Substitutions in a Minibinder Against a Bacterial Histidine Kinase

Target, a bacterial histidine kinase (possibly one domain): MKKVLIIEDDSFIQEMFAEKFAKYDAITLNARTSAKGEKIAKEEMPDMIILDLVLPDGDGLELLKRLKSNAETKHIKVIVITNMDSKEKMEEALSLGVEDYFIKTNESFMSVVKMIKTYLGLKDAK

Starting binder: MSLKNEEFLTKEEKREIRKEKMKQILKWLMKDFENGDDGDYSDDDKEFLEFMLERLIERAKKL

Predicted complex (target, then binder):
């Protein structure tokens, strides 16, 4: 069973991912802060992290740097999904080895979910 | 590190942040609805999208 950690401060967006991934053979883990996201990543070792860079307790890019510099977490696949439209931040995230970088308003929610399903090889639960 | 957290935001500033986030979520969902017939959506996907839109409308009533 694949584990997907969603680091996102908006509870509605958390619900969207949880509801959709419940239809697949995956478990969602939820963190609404950078600090909680880092803790869960280390404790649960998810197969993928969905990361928003805009978080209430700091820049999600700094969390990404910490995850990619830690031998225990650097292997975890990361996809950035954010409203941060910054070429500099996008290029930095990609240089750190994220699988992809999406601007929320540029992509449909279902196209992002479909791409994640493909990255993880998820199957419909039924 | 000198952290200015959200506790220094005014009530009005917090409300504006919630409104902007709501607009962004709506734009995100609407891209799926705009794809409609052209998207590869199962019946479950369509039901999910309709459910989430209804939930978003309920959240908007509380702004």
């Amino acid at each position: 069973m694949k584990k997907v950690l969603i680091i996102e401060d908006d509870s509605f967006i958390q619900e969207m991912f949880a509801e959709k991934f419940a239809k697949y053979d995956a478990i969602t883990l939820n963190a609404r802060t950078s600090a909680k996201g880092e803790k869960i990543a280390k404790e649960e070792m998810p197969d993928m992290i969905i990361l928003d860079l805009v978080l209430p307790d700091g820049d999600g890019l700094e969390l990404l740097k910490r995850l990619k510099s830690n031998a225990e977490t650097k292997h975890i696949k990361v996809i950035v999904i954010t409203n941060m439209d910054s070429k500099e931040k996008m290029e930095e995230a990609l240089s750190l080895g994220v699988e992809d970088y999406f601007i929320k308003t540029n992509e449909s929610f279902m196209s992002v979910v479909k791409m994640i399903k493909t990255y993880l090889g998820l199957k419909d639960a039924k | 590190m000198s952290l200015k957290n959200e506790e220094f935001l005014t009530k009005e500033e917090k409300r504006e942040i919630r409104k902007e986030k709501m607009k962004q979520i709506l734009k995100w969902l609407m891209k799926d609805f705009e794809n409609g017939d052209d998207g590869d959506y199962s019946d479950d996907d369509k039901e999910f999208l309709e459910f989430m839109l209804e939930r978003l409308i309920e959240r908007a009533k509380k702004l």

All structures and binding outcomes here are in silico predictions, not measurements.

Q: How does the starting binder respond to D45A, F48Y and R55N?

A: It greatly underperforms in silico, and no reliable pose emerges. On the binder's second helix, Asp45 and Arg55 originally form salt bridges with target Lys20 and Glu15, while Phe48 lies against target Met16, Phe109 and Met110. Losing both charge pairs may be costly, but the substitutions cannot be judged separately. The starting design remains the reference, the best so far.

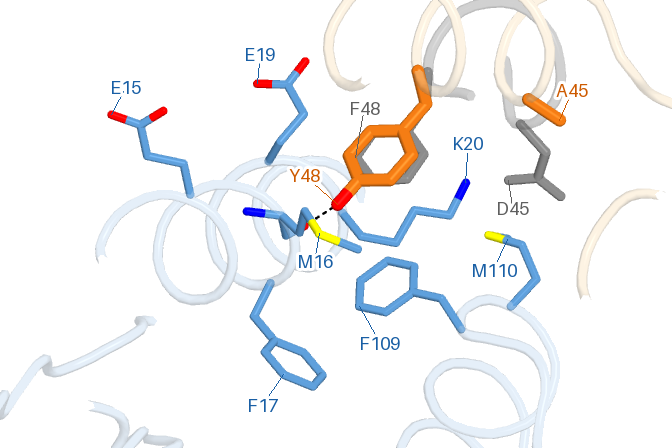
F48Y and D45A near target Met16, Lys20 and Met110, with old side chains gray, new ones orange and target residues blue. These views use one predicted model apiece and draw its polar contacts as dashes; the description keeps to bonds found in a majority of the models.

Q: What happens with Q24R, L29A and F48T?

A: This variant is predicted to impair binding severely and is dropped. Its placement is uncertain. In the reference, Gln24 on the binder's first helix hydrogen-bonds to target Asn83, and binder Leu29 and Phe48 both touch target Met16. Shrinking those two side chains plausibly leaves a hydrophobic patch poorly covered.

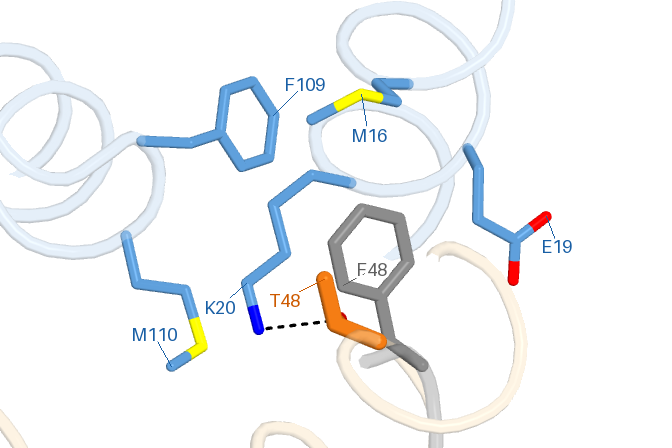
F48T beside target Met16, Phe109 and Met110.

Q: What is the effect of D40Q and R59S?

A: The score is essentially level, so the reference stays. Binder loop residue 40 has little contact in either form. On the second helix, Ser59 gives up arginine's salt bridge to target Asp10 and its contact with Phe12, suggesting that these are dispensable.

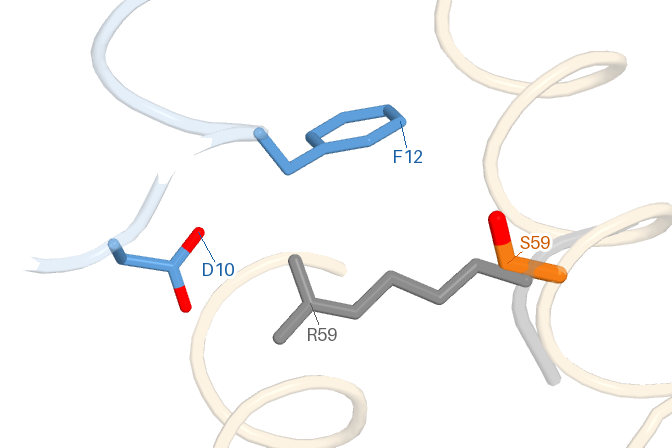
R59S near target Asp10 and Phe12.

Q: How do K4Y, W28M and M52F fare together?

A: They are predicted to improve binding, and this variant becomes the reference. In the binder's N-terminal loop, Lys4 has no lasting contact, whereas Tyr4 hydrogen-bonds to target Asp9 and rests on Val54, Leu55 and Pro56. Binder Met1 and Leu3 also engage the target.

On the first helix, Met28 keeps contact with target Lys104 and Phe109 but loses tryptophan's backbone hydrogen bonds and its reach to Phe17 and Ile81. On the second, Phe52 retains methionine's contacts with target Phe12, Glu15 and Met16 and adds Glu19. Anchoring the loop may help, though the gain belongs to the set.

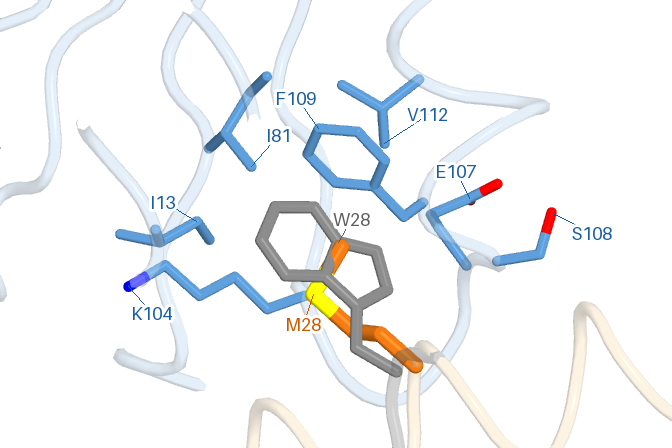
W28M among target Ile81, Lys104 and Phe109.

Q: Do M1H and N5K change the prediction?

A: Hardly, and neither is kept. At the binder's tip, His1 loses methionine's contact with target Val54 and the backbone hydrogen bond to Asn83. Binder Lys5 meets target Asp57, which asparagine only grazes. These changes may be minor or may cancel.

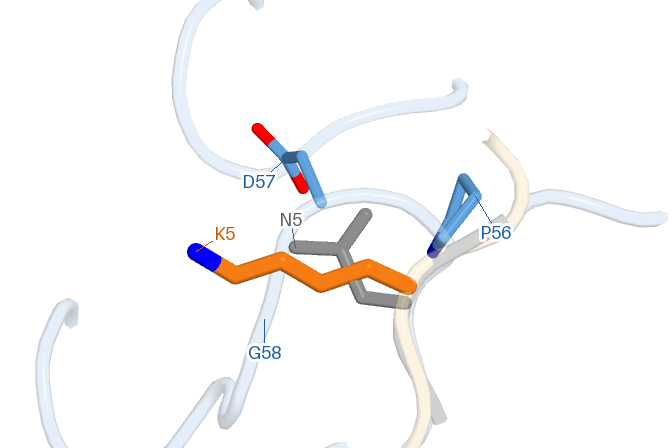
N5K beside target Pro56, Asp57 and Gly58.

Q: What follows from E6W and R55K?

A: The variant ties with the reference in silico and is set aside. Binder Trp6 keeps the hydrogen bond to target Pro56, which runs between backbones and needs no particular side chain. Binder Lys55, still long and positive, preserves the salt bridge to target Glu15 and the contact with Phe12.

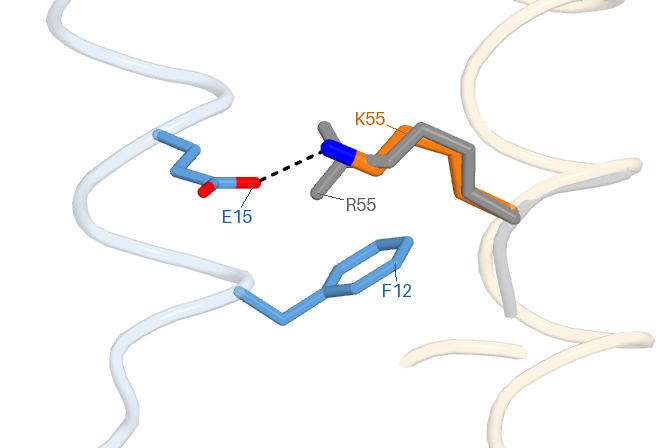
R55K beside target Phe12 and Glu15.

Q: What if E6W comes with D45W and F48V?

A: The result is far inferior by the score, with no dependable pose, and is discarded. Since E6W was just tolerated, suspicion falls on the second helix. Binder Trp45 cannot pair with target Lys20 as aspartate does, and Val48 is probably too short to span target Met16, Phe109 and Met110.

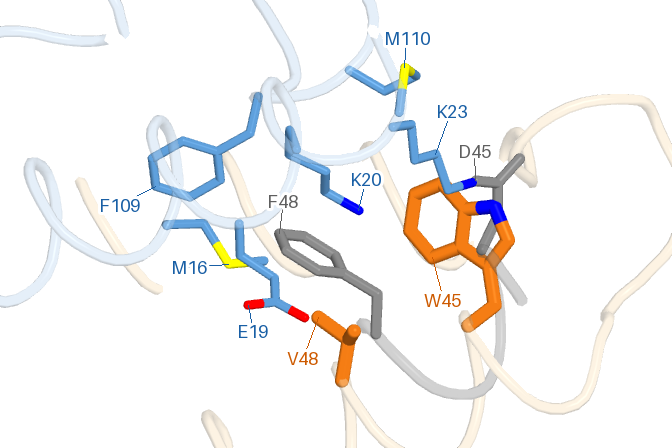
F48V and D45W near target Met16, Lys20 and Met110.

Q: How does a variant with Y4L and D38S compare?

A: It underperforms in silico, leaving the reference in place. Binder loop residue 38 has no consistent target contact before or after, so position 4 is the likelier cause. Leucine lacks tyrosine's ring and hydroxyl: it cannot hydrogen-bond to target Asp9 and only brushes Pro56. Binder Met1 also loses its bond to target Asn83.

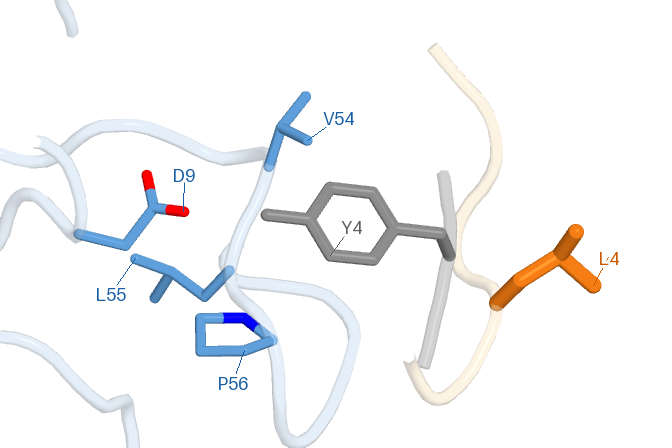
Y4L near target Asp9, Val54, Leu55 and Pro56.

Q: What comes of D32E, L49V and R55S?

A: Predicted binding is sharply impaired, no trustworthy pose is found, and the reference stands. Asp32, on the binder's first helix, normally hydrogen-bonds to target Ser108 and the backbone of Phe109 and Met110, an arrangement that the longer glutamate may not fit. Binder Val49 also shortens a side chain touching target Met110, and Ser55 cannot form the Glu15 salt bridge. Any of these could contribute.

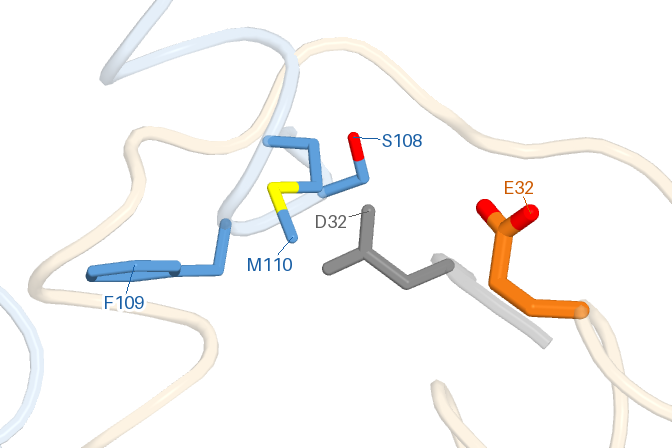
D32E near target Ser108, Phe109 and Met110, with the variant laid onto the earlier design's pose.

Q: Where do K21A, D32S and L56Y leave the design?

A: Far below the reference by the score, so none carries forward. On the binder's first helix, Ala21 forfeits the salt bridge to target Asp9, and Ser32 retains only the hydrogen bond to the target's Phe109 backbone. Binder Tyr56 touches target Phe12 as leucine does, making the lost polar contacts the more likely explanation.

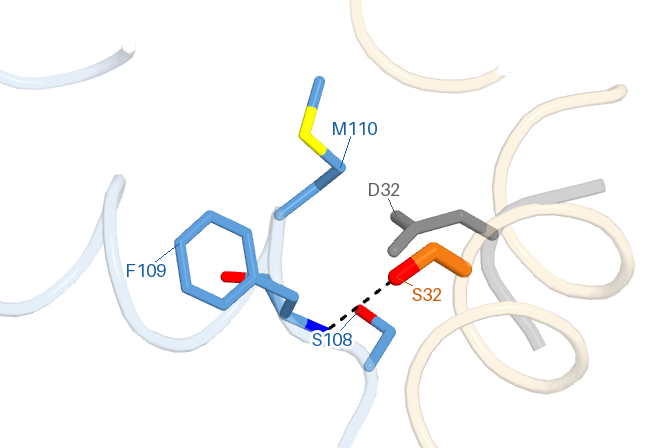
D32S beside target Ser108, Phe109 and Met110.

Q: What is predicted for L3Q, D32N and F52H?

A: A large impairment of binding, and the reference is retained. Binder Gln3 abandons leucine's contacts with target Val54, Asp59 and Met84. Binder Asn32 still bonds to target Ser108 and the Met110 backbone but loses the bond to Phe109, perhaps because an amide accepts hydrogen bonds less well than a carboxylate. Binder His52 gains a hydrogen bond to target Glu19 but puts a polar ring against Phe12 and Met16. Their individual costs are unresolved.

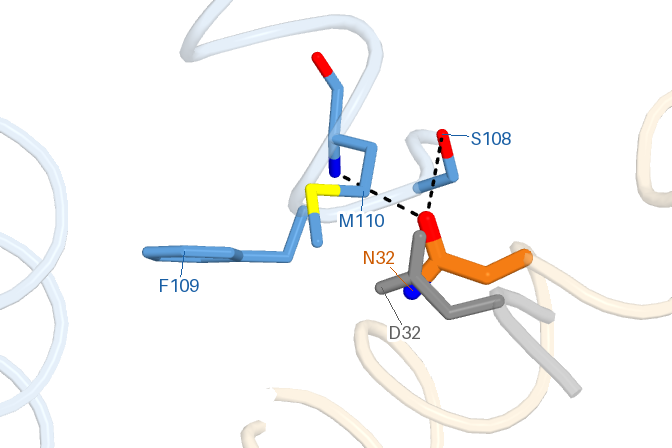
D32N beside target Ser108, Phe109 and Met110.

Q: How do N5S and E6M perform?

A: The pair is inferior by the score and is not adopted. Neither binder residue holds a stable contact now, and the backbone bond to target Pro56 disappears, as does binder Met1's hold on target Val54 and Asn83. The loop seems to loosen, although the contacts do not reveal why, given that tryptophan is tolerated at position 6.

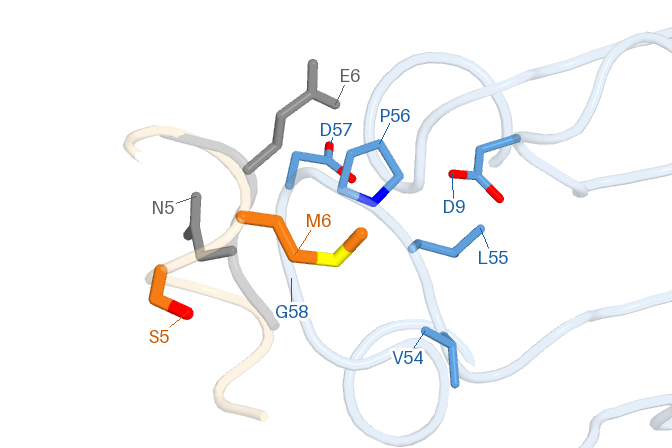
E6M and N5S near target Pro56, Asp57 and Gly58.

Q: What does pairing F48Y with F52L do?

A: Predicted binding is about unchanged, as is the choice of reference. Binder Tyr48 leaves target Phe109 and Met110 but hydrogen-bonds to Glu19 and the Met16 backbone. Binder Leu52 stays on target Phe12 and Met16 and picks up Phe109, possibly compensating. F48Y is therefore tolerable in this setting, despite its presence in the first variant.

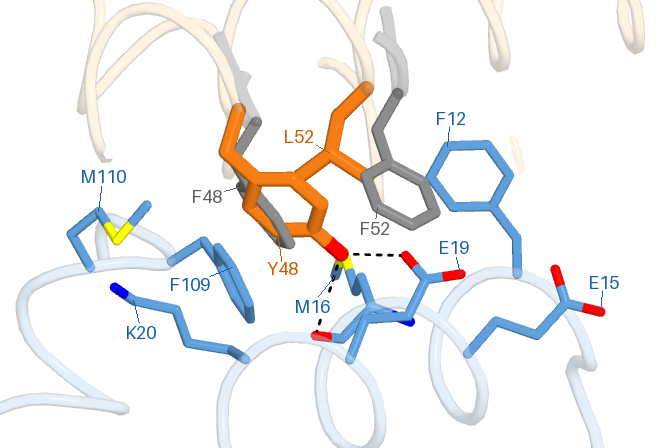
F48Y and F52L among target Phe12, Met16, Glu19 and Phe109.

Q: And F48R with F52L?

A: This combination underperforms in silico and is rejected. Binder Arg48 forms a salt bridge with target Glu19 but gives up phenylalanine's packing, while Leu52 makes the same contacts as in the previous variant. Only position 48 differs between the two, so arginine is the poorer choice, presumably because a charge pair cannot replace a ring's broad contact here.

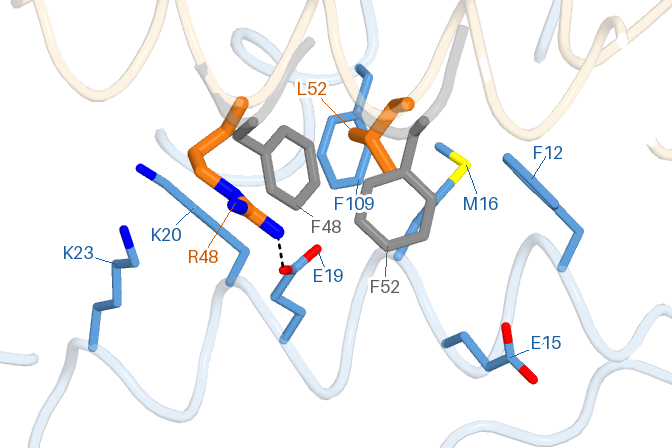
F48R and F52L near target Met16, Glu19 and Phe109.

Q: What results from M1Q and E6W?

A: There is no appreciable difference by the score, so the reference holds. Binder Gln1 and Leu3 disengage from the target. Meanwhile, binder Trp6 keeps the Pro56 bond and reaches target Asp9, and binder Tyr4 adds target Gly58 and Asp59. The loop apparently trades one set of contacts for another.

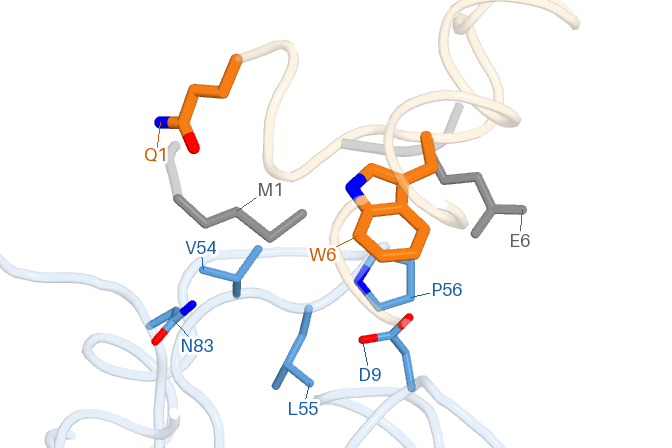
E6W and M1Q near target Asp9, Pro56 and Asn83.

Q: How do R18E and Q24A compare with the reference?

A: They are predicted to improve binding, and both are kept. On the binder's first helix, residue 18 has no persistent target contact in either form, and Ala24 loses glutamine's hydrogen bond to target Asn83, now only skimming that area. The contacts do not explain the gain. Alanine's helix preference or the shift in charge might contribute, but neither substitution is tested alone.

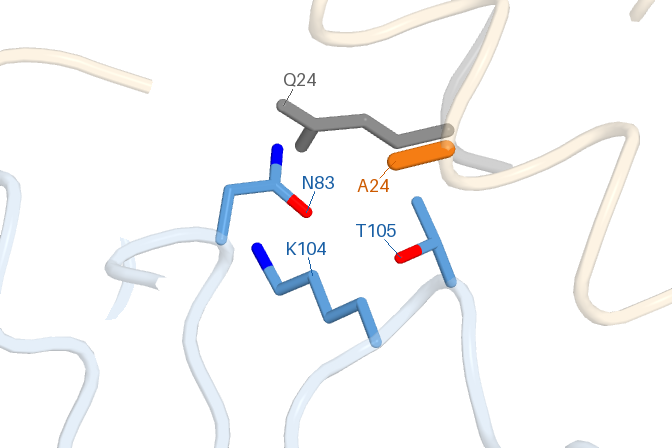
Q24A near target Asn83, Lys104 and Thr105.

This last variant is the best overall. It carries K4Y, R18E, Q24A, W28M and M52F, has a confidently modelled interface, and is far superior to the start by the score.

Final binder: MSLYNEEFLTKEEKREIEKEKMKAILKMLMKDFENGDDGDYSDDDKEFLEFFLERLIERAKKL

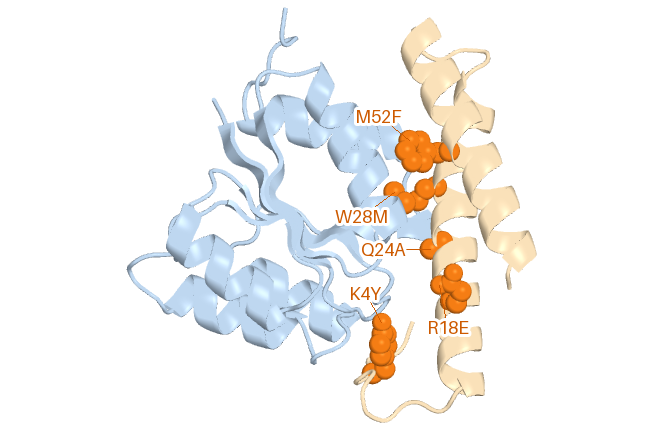
The final complex, with the target pale blue, the binder pale orange and side chains that differ from the start as orange spheres.

The predictions favor hydrophobic cover for target Phe12, Ile13, Met16, Phe109 and Met110, supplied by binder Ile25, Met28, Leu29, Phe48, Leu49, Phe52 and Leu56. Position 48 does best with an aromatic ring, and leucine serves at 52 alongside Tyr48. In the binder's N-terminal loop, they favor tyrosine at 4, against target Asp9 and Val54, and a backbone bond from position 6 to target Pro56.

They also favor keeping binder Asp32 against target Ser108 through Met110, and the salt bridges from binder Lys21 to target Asp9, Asp45 to target Lys20, and arginine or lysine at 55 to target Glu15. Every variant that replaces Asp32 or removes one of these charges scores far lower, though always with other substitutions present. Binder Met1, Gln24 and Arg59 appear replaceable. The predictions argue against small or charged side chains at 48, leucine at 4, and changes that detach the N-terminal loop without supplying new contacts.